# Nanobody mutations against a DUF1659 domain-containing protein

The target was a bacterial DUF1659 domain-containing protein.

Target sequence: MALQSLPYNSRLILRVQIGVQSGNPVLRNRSFNNVKPNAPDEAVYVVAQTLGNLQKYPVVKVVRTNDEELVEV

Starting nanobody, numbered sequentially along the chain: EVQLLESGGGLVQPGGSLRLSCAASGFTFSDAAMSWVRQAPGKGPEWVSAIFVTVPITDYADSVKGRFTISRDNSKNTLYLQMNSLRAEDTAVYYCAKLEIDGVRLSLYRGQGTLVTVSS

Backbone model:
């Protein structure tokens, strides 16, 4: 049996800090579903940082998820 | 050289709609991340929306989310902003901008702007 893994979908998950309440950070999590599977991690990271910059929110975490379709050849 | 020419502004009543256009030249438009920025009279510039290419994400400022839509037509080298449910606070000069991203450094090339006035 021969299997191949085909890139199927990728997502960007972005966490930013939008404020402070009672000494604790207030965080906003955002998910973006239309990341091309072949986009380099550096490009994804730069977009995440740019979004934080444009909204003037510090970026706390950047996560990329990649889905693959397993197919028999 | 980067050239951006905004159009489609005008006078509109609250609740109305406008579509802004931005004709781009002097760079490979299909490769460029683009943005809309606005400046209300007597105020500093405010980011409105952005559209990216390699990571094809669109995003909006909270103040316009759900009412404005950024889009692009690469065959016409044109960026659009569809503005619906306009409010008086949307009155501003709207600028098309090319995002220049070099590592972590971000700068914007802007056009001359188009005025949108929302008034009864």
């Amino acid at each position: 049996m021969a299997l191949q893994s085909l890139p199927y979908n990728s997502r960007l998950i972005l966490r930013v800090q939008i404020g402070v309440q009672s000494g604790n950070p207030v965080l906003r999590n955002r998910s973006f579903n239309n990341v091309k599977p072949n986009a380099p991690d550096e490009a994804v990271y730069v977009v995440a940082q740019t979004l934080g910059n444009l909204q003037k929110y510090p970026v706390v975490k950047v996560v990329r998820t990649n889905d693959e379709e397993l197919v028999e050849v | 050289e980067v050239q951006l020419l905004e159009s489609g502004g005008g006078l509109v009543q609250p609740g109305g709609s406008l579509r802004l256009s931005c004709a781009a030249s002097g760079f490979t438009f299909s490769d460029a991340a683009m943005s809309w920025v606005r400046q209300a009279p007597g105020k500093g510039p405010e980011w409105v929306s952005a559209i990216f290419v390699t990571v094809p994400i669109t995003d909006y400022a909270d103040s316009v989310k759900g009412r404005f839509t950024i889009s692009r037509d690469n065959s016409k080298n044109t960026l659009y902003l569809q503005m619906n449910s306009l409010r008086a606070e949307d009155t501003a000069v709207y600028y098309c901008a090319k995002l220049e991203i070099d590592g972590v450094r971000l700068s914007l090339y802007r056009g001359q702007g188009t005025l949108v006035t929302v008034s009864s």

All structures and binding outcomes described here were computed predictions, not measurements.

## Phe52Leu

The predicted effect of Phe52Leu, in the binder's CDR2, was strongly negative relative to the starting design. Phe52 had rested against Val47, Thr50 and Leu51 on a target helix. Leucine is hydrophobic but smaller, and probably covered that patch less well. The candidate could not be placed reliably on the target, so its own contacts were unknown.

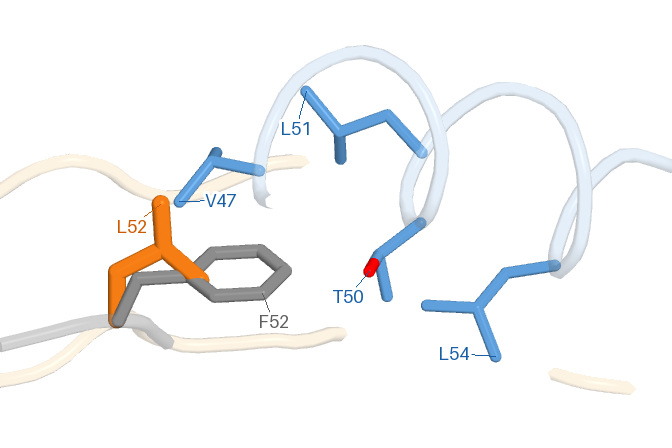
Phe52Leu laid onto the earlier pose, with the old side chain gray, the new one orange, and target Val47, Thr50, Leu51 and Leu54 blue. The close-ups each come from a single predicted structure, whose polar contacts are dashed; the discussion ignores those that don't recur across predictions.

## Asp59Tyr

Asp59Tyr, also in CDR2, ranked far worse than the starting design. Asp59 had formed a salt bridge with target Arg30, hydrogen-bonded to target Gln55 and lain against target Phe32 and Leu51. No dependable complex emerged with tyrosine, whose bulky, neutral ring cannot supply that charge pairing.

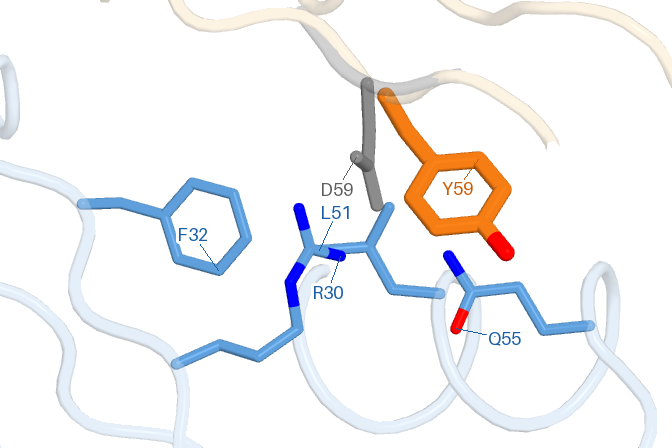
Asp59Tyr overlaid on the earlier pose beside target Arg30, Phe32, Leu51 and Gln55.

## Leu99Arg and Leu106Ala

Together, the CDR3 mutations Leu99Arg and Leu106Ala were expected to hurt greatly. Both leucines had contacted target Leu54, and Leu106 also reached target Thr50 and Asn53. Adding a charge while trimming a side chain may have spoiled this nonpolar cover, but the binding mode was uncertain and neither mutation was tested alone.

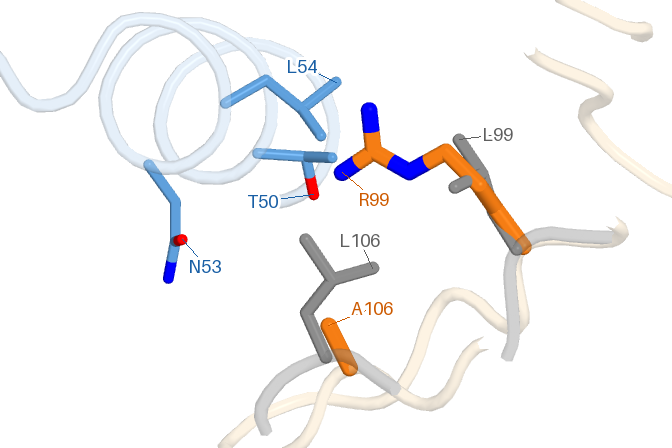
Leu99Arg and Leu106Ala on the earlier pose, with target Thr50, Asn53 and Leu54.

## Ile57Ala

Ile57Ala made a much poorer predicted binder. In CDR2, Ile57 had bridged Phe32 on a target strand and Val47 on the target helix. Alanine's single methyl group was probably too short to fill that space, although the model was too unsure to show it.

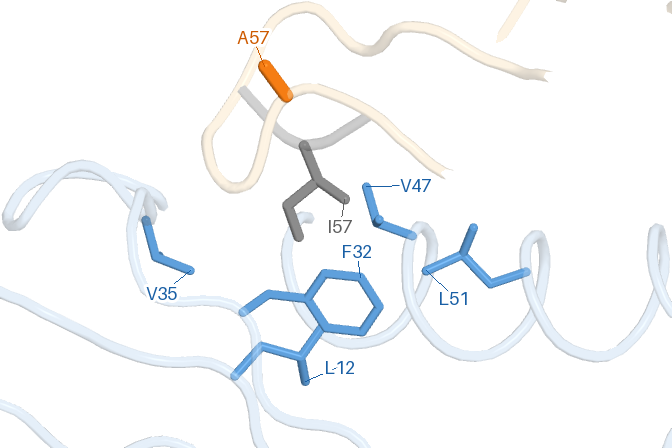
Ile57Ala superimposed on the earlier pose among target Leu12, Phe32, Val35, Val47 and Leu51.

## Ala50Leu

The Ala50Leu candidate ranked worse than the starting design. Ala50, in CDR2, had only grazed target Leu54, and the leucine version had no trustworthy placement. A light contact need not mean spare room, and the larger side chain may have crowded its neighbours.

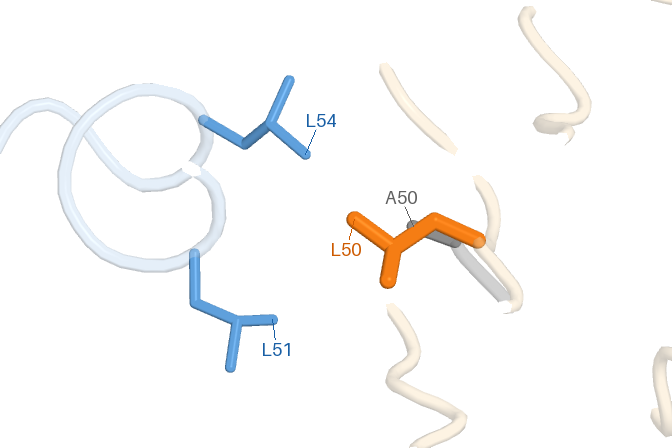
Ala50Leu beside target Leu51 and Leu54.

## Gly103Ala and Leu106Tyr

Combining Gly103Ala with Leu106Tyr in CDR3 was predicted to be very harmful. Gly103 had brushed target Val46, while Leu106 had sat against target Thr50, Asn53 and Leu54. The new contacts could not be established. Alanine might have restricted the loop, or tyrosine might have been too bulky beside the helix.

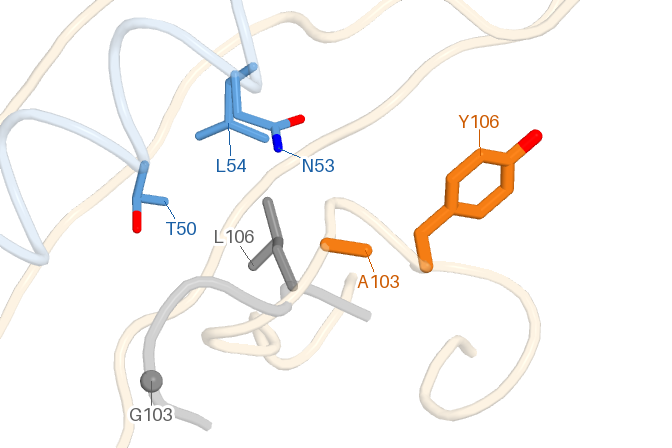
Gly103Ala and Leu106Tyr placed on the earlier pose, with target Thr50, Asn53 and Leu54.

## Phe52Val

With Phe52Val, the nanobody ranked far worse. Valine has even less reach than leucine, so it probably could not span target Val47, Thr50 and Leu51 as the ring had. The prediction did not settle on a convincing complex.

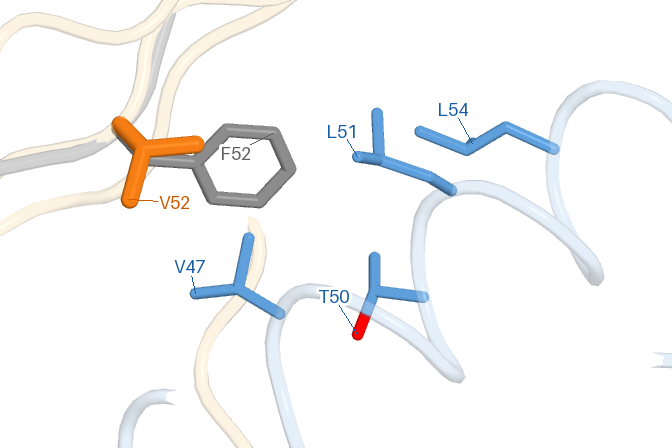
Phe52Val on the earlier pose, facing target Val47, Thr50, Leu51 and Leu54.

## Phe52Glu

Phe52Glu had a large negative predicted effect. How this candidate would sit was unclear, but the original arrangement would put a carboxylate where the ring had met target Val47 and Leu51. Taking a charge out of water without giving it a partner is generally costly.

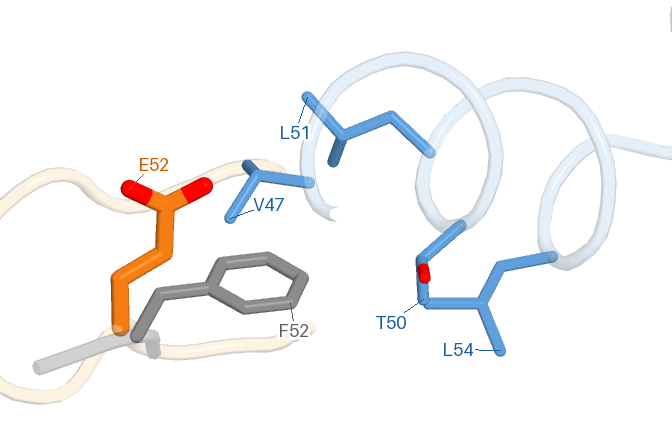
Phe52Glu laid over the earlier pose near target Val47, Thr50, Leu51 and Leu54.

## Phe52His and Asp59Glu

The candidate carrying Phe52His and Asp59Glu was a far poorer predicted binder. Histidine offered a smaller, more polar ring for the patch around target Val47. Glutamate kept the charge that had paired with target Arg30 but held it one carbon further out. Either could have upset the fit, and no reliable structure was available to distinguish them.

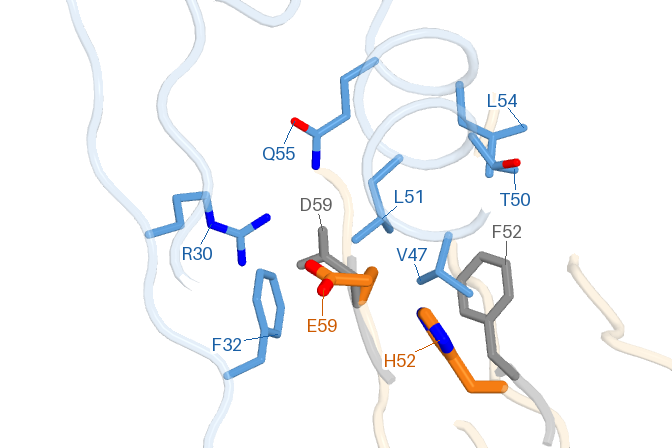
Phe52His and Asp59Glu on the earlier pose, with target Arg30, Phe32, Val47, Leu51 and Gln55 among the residues drawn.

## Ile57Gly

Ile57Gly was expected to hurt badly. It removed the side chain that had met target Phe32 and Val47, and left the binder's position in doubt. Taken with the alanine result, this suggested a need for hydrophobic bulk here.

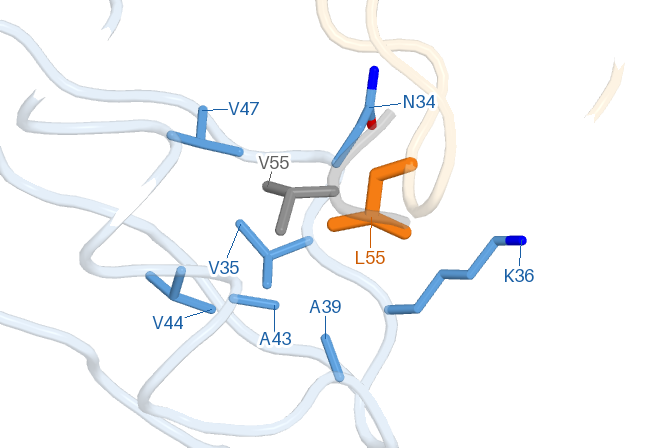
Ile57Gly overlaid on the earlier pose amid target Leu12, Phe32, Val35, Val47 and Leu51.

## Val55Leu

Val55Leu, in CDR2, ranked far below the starting design. Val55 had nestled among target Val35, Ala43, Val44 and Val47, whereas leucine gave no credible binding arrangement. Leucine branches one carbon further from the backbone than valine, a shape that may have suited this pocket poorly.

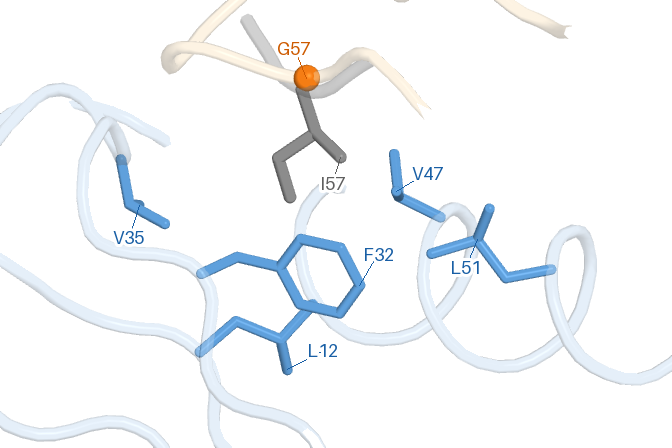
Val55Leu on the earlier pose, surrounded by target Asn34, Val35, Lys36, Ala39, Ala43, Val44 and Val47.

## Val55Phe

The prediction for Val55Phe was strongly negative. A rigid aromatic ring was probably too large for the recess that valine had occupied between target Val35 and the helix. Any clash remained an inference, because the complex was not modelled with confidence.

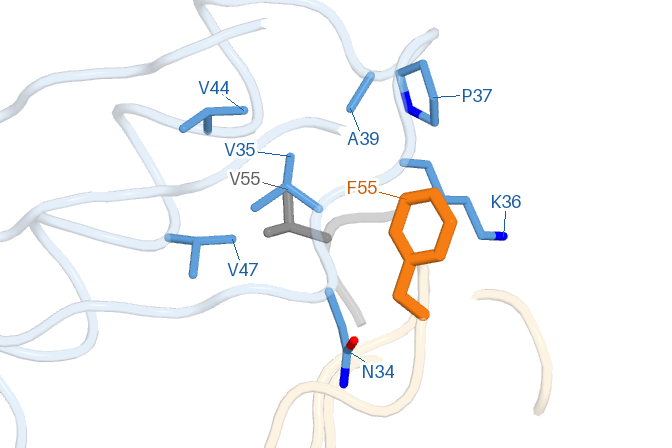
Val55Phe superimposed on the earlier pose near target Asn34, Val35, Lys36, Pro37, Ala39, Val44 and Val47.

## Ile101Asp and Gly103Arg

The CDR3 pair Ile101Asp and Gly103Arg was predicted to be harmful. Ile101 had leaned on target Val46 and Thr50, but Asp101 made no consistent contact. Arg103, like the glycine before it, only skimmed target Val46. Lost hydrophobic packing was a plausible cause, though the two mutations were not separated.

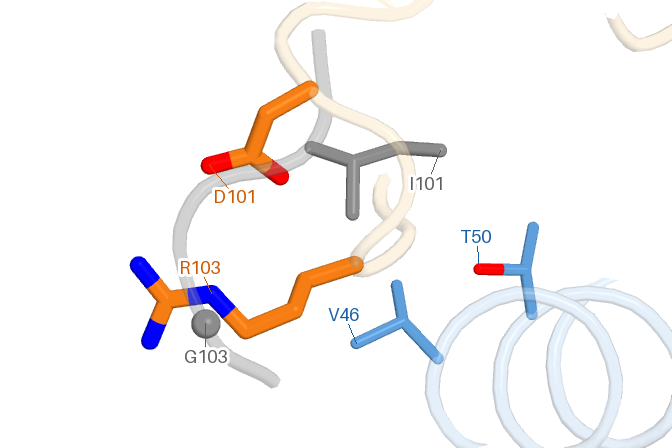
Ile101Asp and Gly103Arg with target Val46 and Thr50.

## Phe52Glu and Gly103Glu

Phe52Glu together with Gly103Glu ranked far worse, leaving the starting nanobody as the best design so far. Acidic residues replaced both the ring on the target helix and the glycine near target Val46, and the resulting pose was unreliable. Phe52Glu had caused a large drop by itself, so little could be concluded about Gly103Glu.

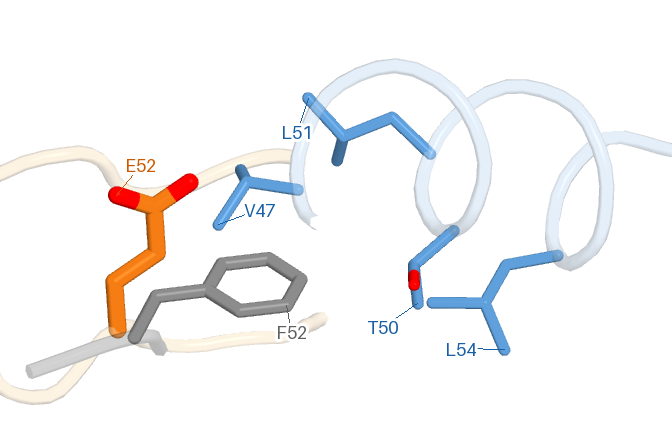
Phe52Glu from this pair, laid onto the earlier pose with target Val47, Thr50, Leu51 and Leu54.

## Leu108Met

Leu108Met, in CDR3, was predicted to be helpful and was carried forward. Leu108 had made no persistent contact with the target, while Met108 just reached target Leu54. The flexible, unbranched methionine may have extended the nonpolar cover there, although so faint a contact did not fully explain the gain.

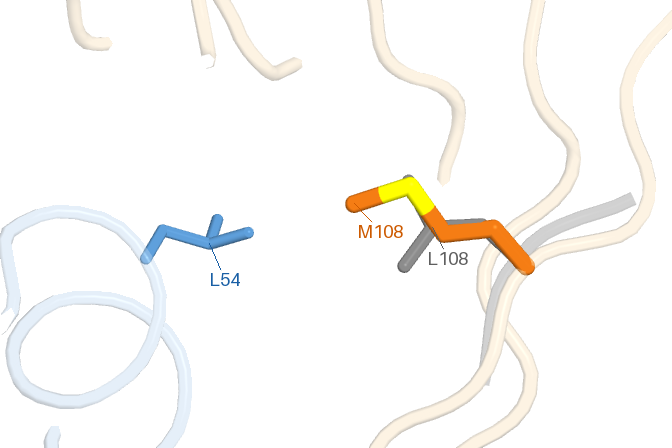
Leu108Met next to target Leu54.

## Val55Leu on the Met108 design

Added to the Met108 design, Val55Leu ranked far worse and was dropped. Valine's packing with target Val35, Ala43, Val44 and Val47 again gave way to an uncertain complex. The same result in two backgrounds strengthened the inference that leucine fitted this pocket poorly.

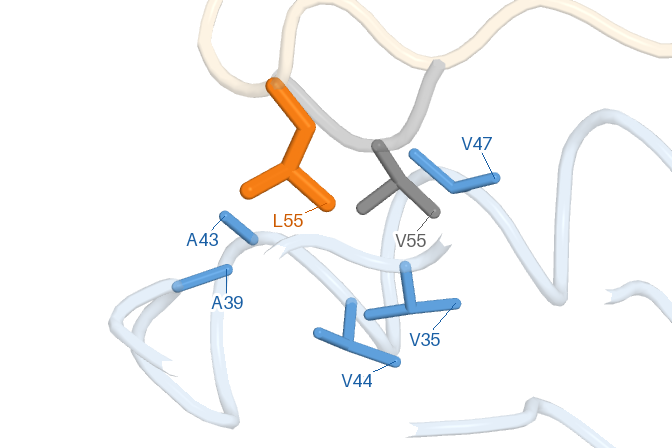
Val55Leu with target Val35, Ala39, Ala43, Val44 and Val47.

## Val55Ile and Val104Leu

Val55Ile and Val104Leu together had a positive predicted effect, and both joined Met108 in the best design so far. Ile55 kept valine's contacts with target Val35, Ala43, Val44 and Val47. In CDR3, Val104 had lightly touched target Asn53, whereas Leu104 lay against target Tyr45, Val46 and Gln49. Binder Ile101 lost its packing with target Val46, and binder Ile57 picked up packing with target Val47, a contact also seen in the starting design.

Neither mutation could be credited alone. However, isoleucine is the same size as leucine and branches at the beta carbon as valine does, so its acceptance suggested that shape mattered at binder position 55.

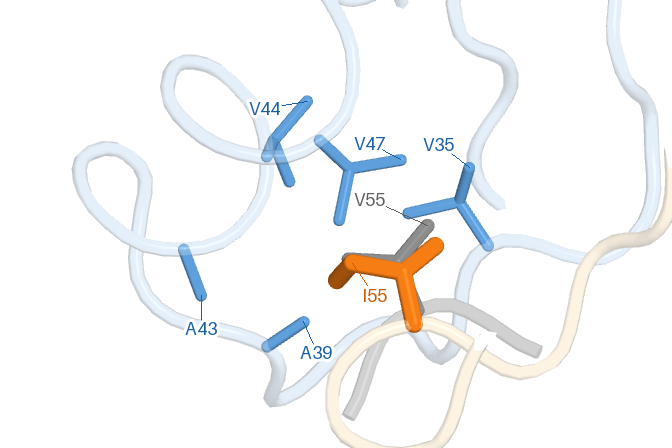
Val55Ile among target Val35, Ala39, Ala43, Val44 and Val47.

## Thr54Ser

Thr54Ser, in CDR2, was predicted to be harmless, ranking about level with the best design so far, and was not kept. In that design, Thr54 made only glancing contact with target Ala43 and Val47. Serine did the same and also grazed target Ala39, while binder Ile55 lost its packing with target Ala43. The threonine methyl group appeared to matter little.

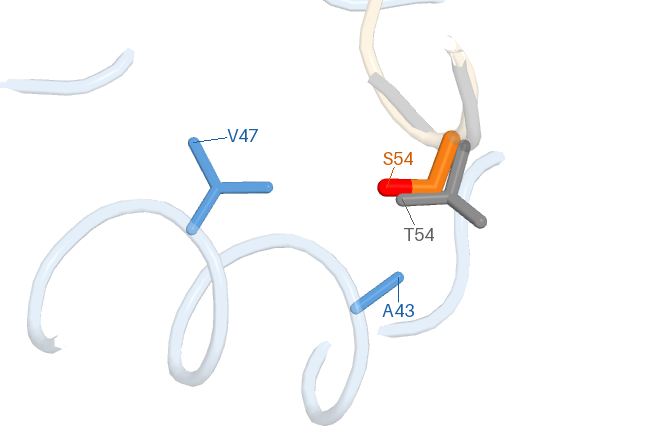
Thr54Ser beside target Ala43 and Val47.

## Pro56Gly

Pro56Gly, in CDR2, ranked far better than the best design so far and was retained. Pro56 had rested on target Lys36, while Gly56 only brushed target Asn34 and Lys36. The larger changes were nearby: binder Val53 gained a backbone hydrogen bond to target Lys36, and binder Ile55 formed a backbone-to-backbone hydrogen bond with the same residue. Ile55 also traded its packing with target Val35 for target Ala39. Replacing rigid proline with flexible glycine probably let CDR2 adopt a shape that could pair with this target loop.

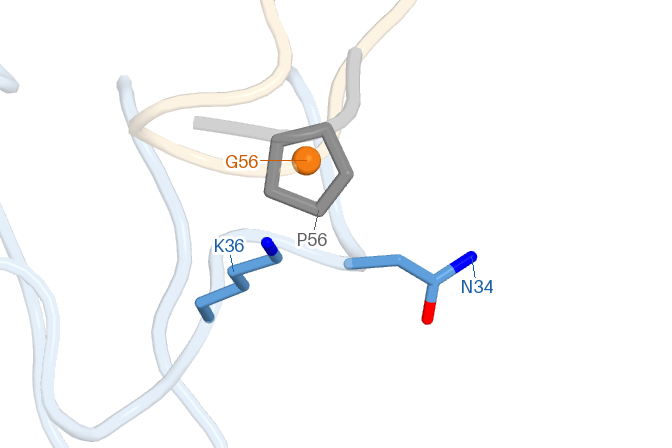
Pro56Gly with target Asn34 and Lys36.

## Val55Ile, Pro56Gly, Val104Leu and Leu108Met combined

The best design overall carried these four mutations. It ranked far better than the starting nanobody, and its interface was predicted with confidence.

Final sequence: EVQLLESGGGLVQPGGSLRLSCAASGFTFSDAAMSWVRQAPGKGPEWVSAIFVTIGITDYADSVKGRFTISRDNSKNTLYLQMNSLRAEDTAVYYCAKLEIDGLRLSMYRGQGTLVTVSS

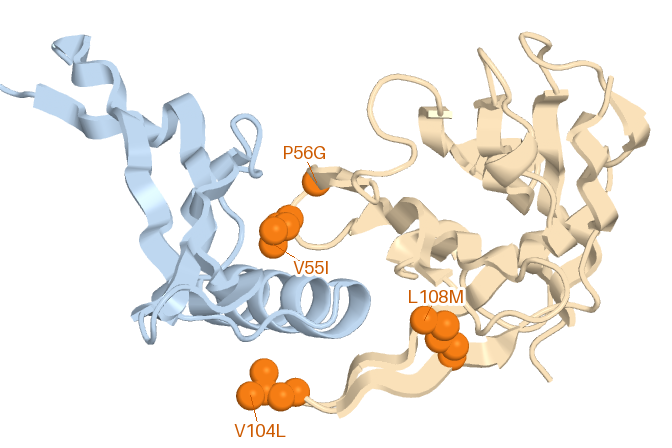
The whole final complex, with the target pale blue, the binder pale orange and the side chains that differ from the start as orange spheres.

## What the predictions favored

The predictions favored a closely fitted hydrophobic CDR2. Binder position 52 did best with phenylalanine over target Val47, Thr50 and Leu51, and position 57 with the bulk of isoleucine beside target Phe32. Binder position 55 suited beta-branched valine or isoleucine, and glycine at 56 came with backbone hydrogen bonds to target Lys36. Next to this core, binder Asp59 paired with target Arg30. Two framework residues that were never varied also took part: Trp47 lay against target Leu54 and Gln55, and Asp62 formed a salt bridge with target Arg28.

In CDR3, the preferred design set nonpolar Ile101, Leu104 and Leu106 along the target helix and had methionine at 108, although the evidence for the first three came from paired mutations.

The binder changes to avoid, on these predictions, were smaller or charged residues at 52, leucine or phenylalanine at 55, truncation at 57, tyrosine at 59 and leucine at 50. Less certainly, the same applied to placing charges where CDR3 had nonpolar side chains against the helix.